# Designing a minibinder against a molybdopterin synthase sulfur carrier subunit

The binder in this run covered a patch of β-strands and the neighbouring loops, including the C-terminal tail, on the molybdopterin synthase sulfur carrier subunit from Gilvibacter. This surface mixes aromatic and aliphatic side chains with polar and charged ones. All structures and outcomes described here were computed, and none was measured.

Target sequence: MELQLKYFGRIAELTGKSEEVRSAAVDTVAALNDVLKKEYPGLAMASYSIAVDHEIVRGEYPLPAKAEVALLPPFSGG

Starting minibinder, 71 residues: DPSLLDALRAEIDRLSRQGDPEKAREVRELLRSLPDDKLEAFVRIFFAVFNPDAPPEEILDFMLEVARWMQ

In silico complex, binder last:
Amino acid sequence: MELQLKYFGRIAELTGKSEEVRSAAVDTVAALNDVLKKEYPGLAMASYSIAVDHEIVRGEYPLPAKAEVALLPPFSGG
Amino acid sequence: DPSLLDALRAEIDRLSRQGDPEKAREVRELLRSLPDDKLEAFVRIFFAVFNPDAPPEEILDFMLEVARWMQ
């Protein structure tokens, strides 16, 4: 499957980019999260929310075949 | 909850007074151009991560980034 990834705020600093297209064999948000934390070790220490096609999701939420996925850092204290 | 959209508008007004009125104006313009379904998505995303104690500049920069993404 092919994912459009958008990295907001400090997440872009941790990945070194604001966006990327990634071909990955992942079918849930949790599996994607594991792949990204292996690729970008800085994310393992970071806190962030994930939105798929503009909807906040988590855990075992299934990924559509052509998903747009945003990594959104929380605000302070959040 | 009568309207998260009203809460968002009130927050933008606060950010204009306590932060950067030019960025707040830009946020209003971007949100006004969104179709209703994307505006509702913006509201849901914003309040999923929103903290009223965050610095106004951080909140405004986030709103600009997400609003531009939804164009």

In the starting model, binder helix 3 lay against target H54, I56, L72 and F75, and the following loop met the target's tail. Binder helix 4 ran from target F75 past F8 to the strands carrying K6, E68 and A70. Each trial altered the working design, meaning the best design so far.

## Trial 1: I59F and W69Y

Two substitutions were made in helix 4, where I59 touched target F75. W69 lay against target K6, F8, H54, E68 and A70 and hydrogen-bonded to E68. The pair was predicted to weaken binding and was dropped. No reliable pose emerged, and the two effects could not be separated.

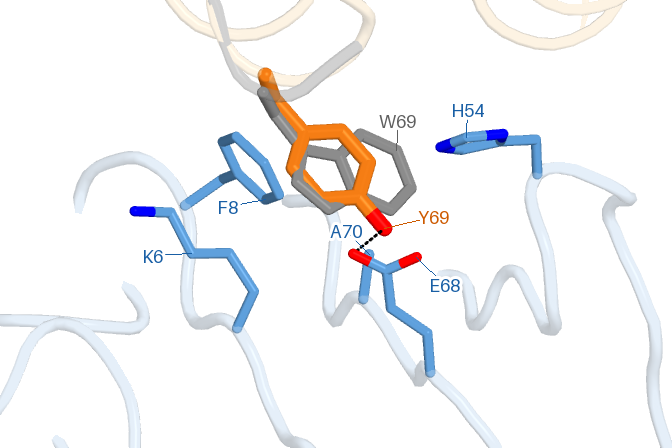
W69Y beside target K6, F8, H54, E68 and A70, with the old side chain gray, the new one orange and target residues blue. Here and below, any dashes link polar atoms that lie close in one sampled model; the discussion ignores those that don't recur across predictions.

## Trial 2: W69N

W69N put a small amide in place of the indole spanning that same patch. The change was predicted to be damaging, so tryptophan stayed. The binder could not be placed with confidence, but asparagine plausibly offered too little nonpolar surface.

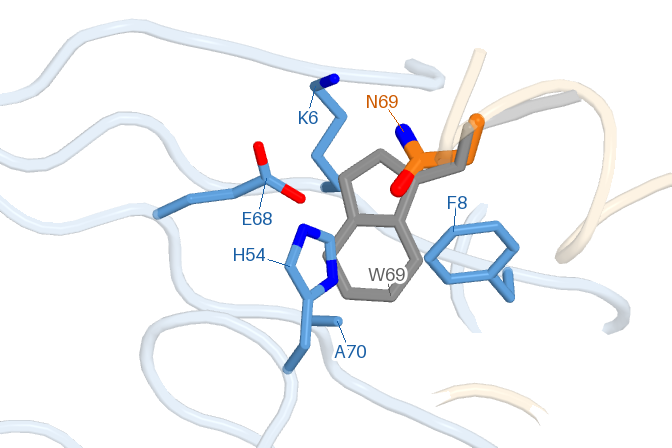
W69N with target K6, F8, H54, E68 and A70.

## Trial 3: V49A and E65P

V49, in helix 3, touched target F75, while E65, in helix 4, rested on target F8 and hydrogen-bonded to the G9 backbone. Together the substitutions were predicted to be tolerated, without a gain, and neither was kept. A49 made a backbone-to-backbone hydrogen bond with target F75, and P65 retained only the F8 contact. Opposing effects may have cancelled.

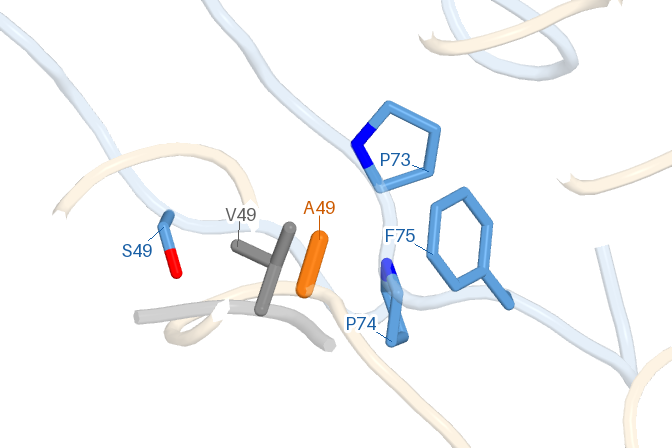
V49A with target S49, P73, P74 and F75.

## Trial 4: A54F

A54F enlarged a binder loop residue that touched target F75. Predicted binding hardly changed, and alanine remained. F54 still met F75, but binder F46 and E58 lost it, and binder N51 moved its hydrogen bond from the backbone of target S76 to that of F75. The ring apparently just redistributed contacts.

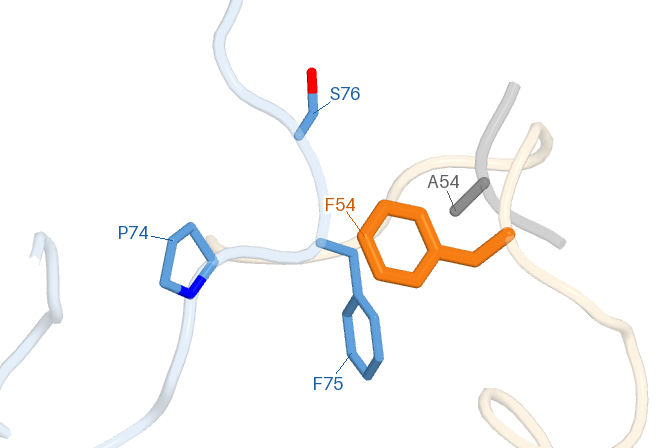
A54F with target P74, F75 and S76.

## Trial 5: W69E

W69E placed an acid where the indole had touched both target K6 and E68. Binding was predicted to weaken, and the substitution was discarded. There was no dependable pose to inspect, though lost ring packing would explain this result as well as that of W69N.

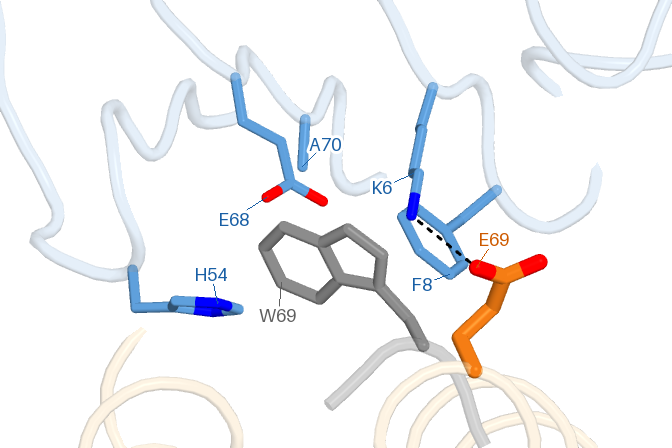
W69E with target K6, F8, H54, E68 and A70.

## Trial 6: W69Y

W69Y, now alone, swapped one aromatic for another over the patch around target F8 and H54. It too was predicted to be damaging and was not kept. The binding mode was uncertain, but the result suggested that the indole's size or shape mattered beyond its aromaticity.

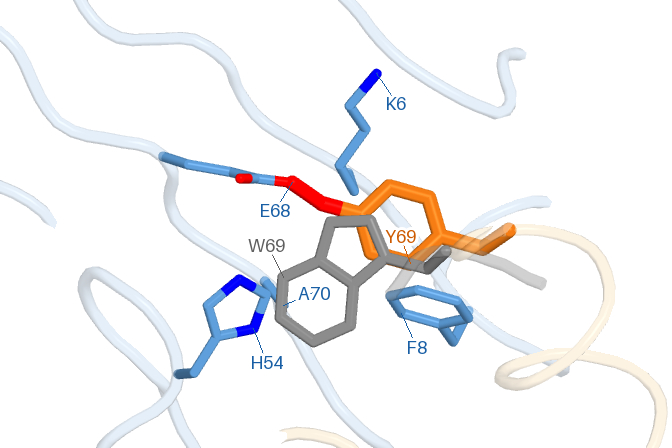
W69Y with target K6, F8, H54, E68 and A70.

## Trial 7: I45L

I45L moved the branch point of a helix 3 side chain touching target H54, I56 and L72. This was predicted to be tolerated but brought no advantage, so isoleucine stayed. Leucine kept H54 and I56 while losing L72, a contact that therefore seemed dispensable.

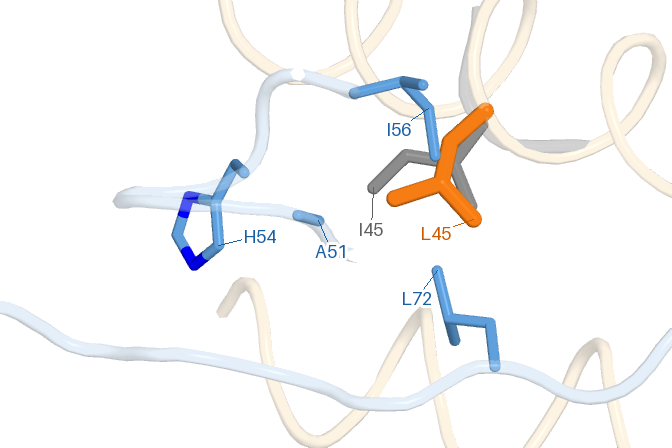
I45L with target A51, H54, I56 and L72.

## Trial 8: F62N and M70Y

In helix 4, F62 sat against target L72 and F75, and M70 against target H54. Replacing both was predicted to weaken binding, and the working design stood. No trustworthy pose resulted. A polar amide probably suited those hydrophobic neighbours poorly, although the tyrosine may also have contributed.

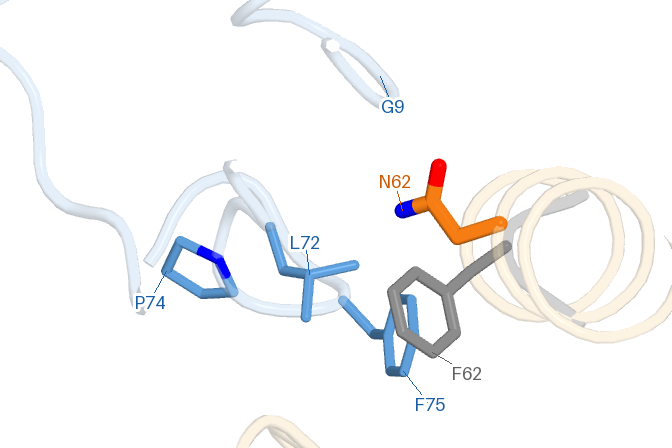
F62N with target G9, L72, P74 and F75.

## Trial 9: F62L

F62L exchanged the ring against target L72 and F75 for an aliphatic group. It left predicted binding about the same and was not adopted. L62 touched target P73 and F75, and binder N51 lost its hydrogen bond to target S76. In this background, a hydrophobic side chain seemed sufficient.

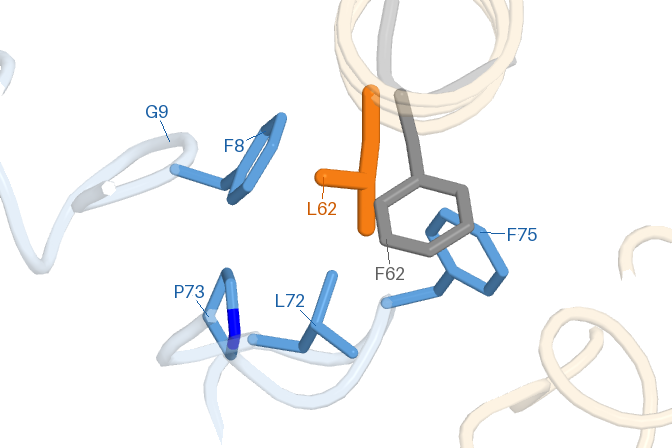
F62L with target F8, G9, L72, P73 and F75.

## Trial 10: E65L and W69F

Binder E65 and W69 both touched target F8, and hydrogen-bonded to target G9 and E68 respectively. The double substitution was predicted to be severely damaging and was rejected. No pose could be assigned confidently. Shrinking the ring while removing both polar groups may have compounded the cost, but neither substitution was tried alone.

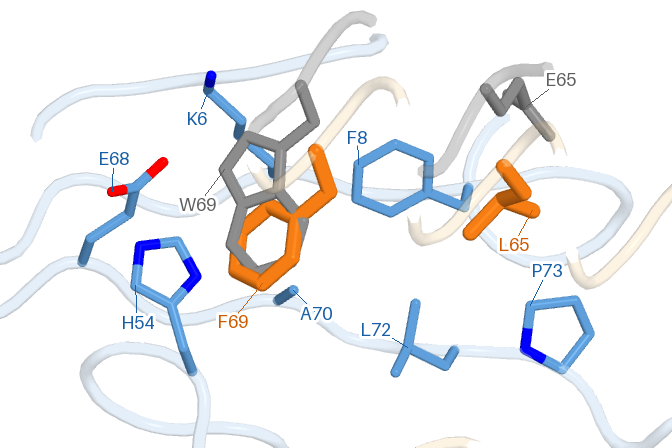
W69F and E65L with target K6, F8, H54, E68, A70, L72 and P73.

## Trial 11: V66L

V66L added one carbon to a helix 4 residue resting on target F8. It was predicted to strengthen binding greatly, and this variant became the working design. L66 still touched F8, and binder F62 now reached that ring too, while W69 lost its hydrogen bond to target E68. Leucine's longer reach probably improved packing around F8, and its greater helix propensity may have helped.

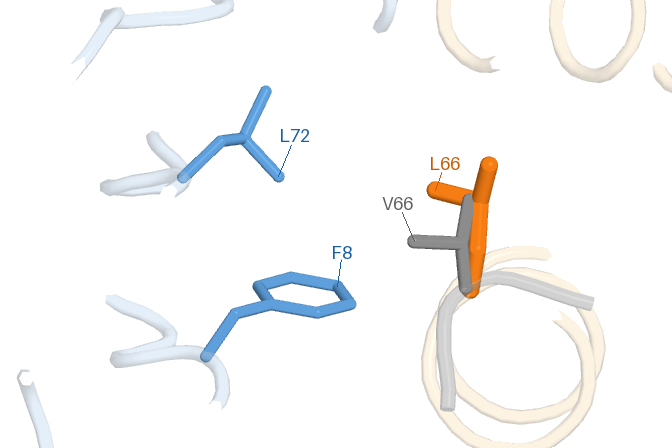
V66L with target F8 and L72.

## Trial 12: A54F and W69Y

With L66 in place, A54 still touched target F75, and W69 still covered target K6, F8, H54, E68 and A70. Substituting both was predicted to weaken binding, so neither change was retained. Y69 kept all those partners except E68. Binder I45 gained target L72, but F50 and E58 lost target F75, and E58 lost its hydrogen bond to the target S76 backbone. The earlier single substitutions made tyrosine the likelier cause.

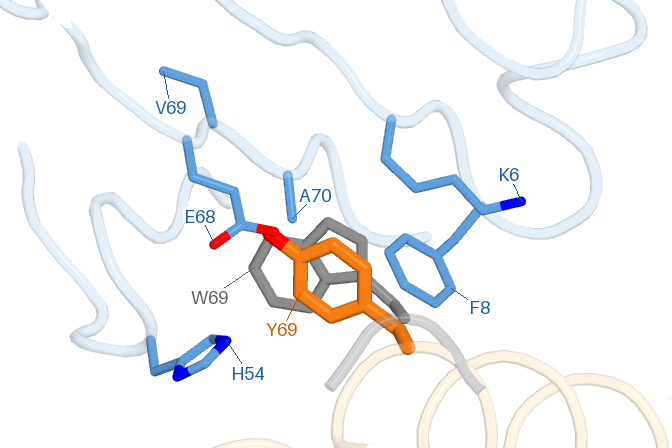
W69Y with target K6, F8, H54, E68, V69 and A70.

## Trial 13: V49Y

V49Y enlarged a valine that now only grazed target S49, L72 and F75. The substitution was predicted to be damaging and was set aside. Tyrosine packed against all three plus target P73 and hydrogen-bonded to the L72 backbone, while binder F50 lost target F75. These richer contacts did not explain the result; perhaps the bulky ring was costly to accommodate.

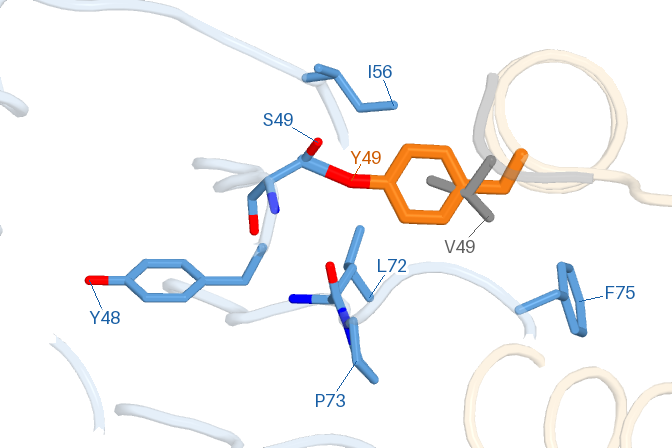
V49Y with target Y48, S49, I56, L72, P73 and F75.

## Trial 14: A48M

A48M lengthened a helix 3 residue lying against target I56. Methionine was predicted to be tolerated, with no benefit, and alanine was kept. I56 remained the only partner, so the extra atoms apparently found little to bury.

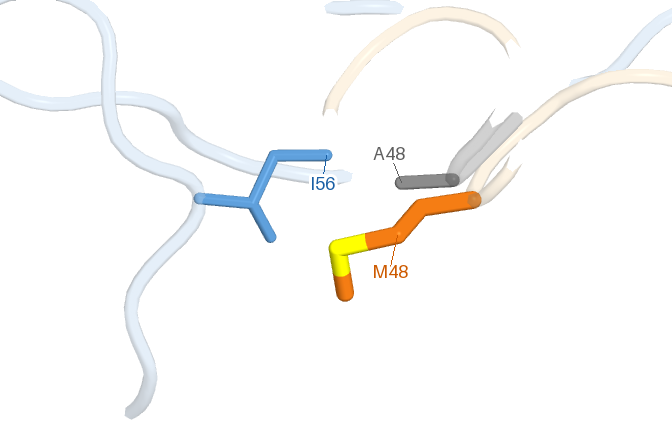
A48M with target I56.

## Trial 15: E65P

E65P, this time alone, replaced the glutamate touching target F8 and hydrogen-bonding to G9. Weaker binding was predicted, and glutamate stayed. Proline kept F8 but lost the hydrogen bond. Binder K38 gained target H54, while W69 gained target A51 and a hydrogen bond from its own backbone to H54. The lost bond or helix strain may have outweighed these gains. In trial 3, V49A or the different background could have masked that cost.

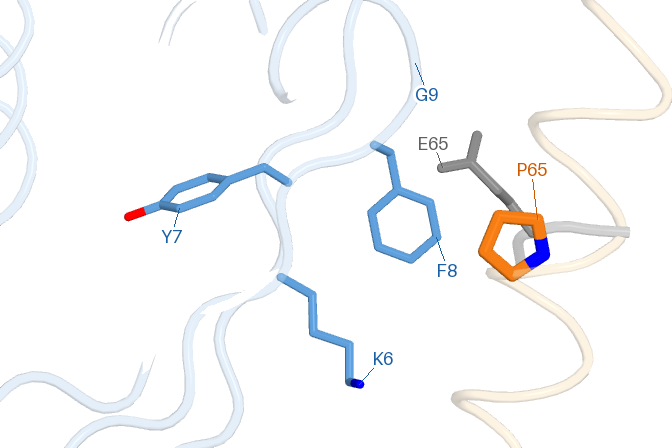
E65P with target K6, Y7, F8 and G9.

## Trial 16: V49L and D53N

V49L extended the valine that skimmed target S49, L72 and F75, and D53N neutralised a loop residue with no persistent target contact. The pair was predicted to be advantageous, and both entered the working design. L49 settled against target I56, L72 and F75, N53 had no steady partner, and binder F50 lost F75. Leucine probably filled the hydrophobic space without tyrosine's bulk, but its contribution was not separated from that of the charge change.

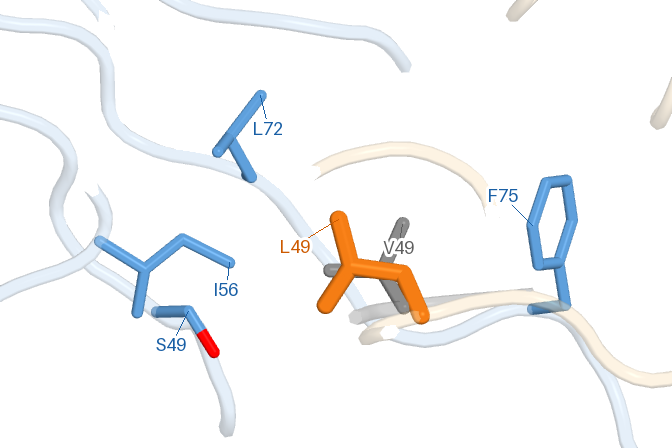
V49L with target S49, I56, L72 and F75.

## Trial 17: F62T and E65D

By now binder F62 bridged target F8, L72 and F75, while E65 still engaged target F8 and G9. Shortening both was predicted to weaken binding sharply, and the working design was unchanged. T62 made no lasting contact, and D65 kept F8 without the G9 hydrogen bond. Either loss could have contributed.

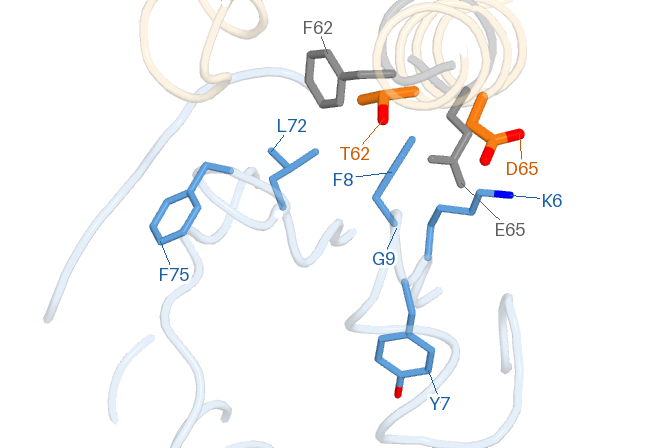
E65D and F62T with target K6, Y7, F8, G9, L72 and F75.

## The final design

The best design carried V49L, D53N and V66L. Its interface was confidently modelled, and it was predicted to bind far better than the starting design.

Final sequence: DPSLLDALRAEIDRLSRQGDPEKAREVRELLRSLPDDKLEAFVRIFFALFNPNAPPEEILDFMLELARWMQ

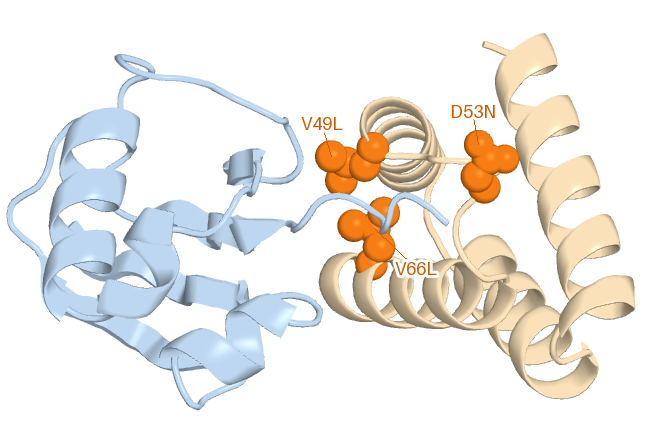
The final complex, with the target pale blue, the binder pale orange and the V49L, D53N and V66L side chains as orange spheres.

## What this target wants from a binder

The predictions favored close hydrophobic packing around target F8, L72 and F75. On the binder, that meant leucine at 66, the clearest single gain, and a sizeable hydrophobe at 62, where phenylalanine ultimately reached all three. Leucine at 49 was favored in combination with D53N. Tryptophan at 69 outperformed every replacement tried over target K6, F8, H54, E68 and A70, and glutamate at 65 had the reach to hydrogen-bond to the target G9 backbone.

Around this core, binder I45 and M70 covered target H54, and A54 and I59 met target F75. Binder N51 and E58 hydrogen-bonded to target S76, and binder R44 formed a salt bridge with target E55, though those three polar positions were never varied.

The predictions argued against smaller residues at binder position 69, tyrosine at 49 and, once L66 was present, proline at 65. Small polar residues at 62 also fared poorly, though they were tried only in pairs. Extra bulk at 48 or 54 brought no predicted benefit.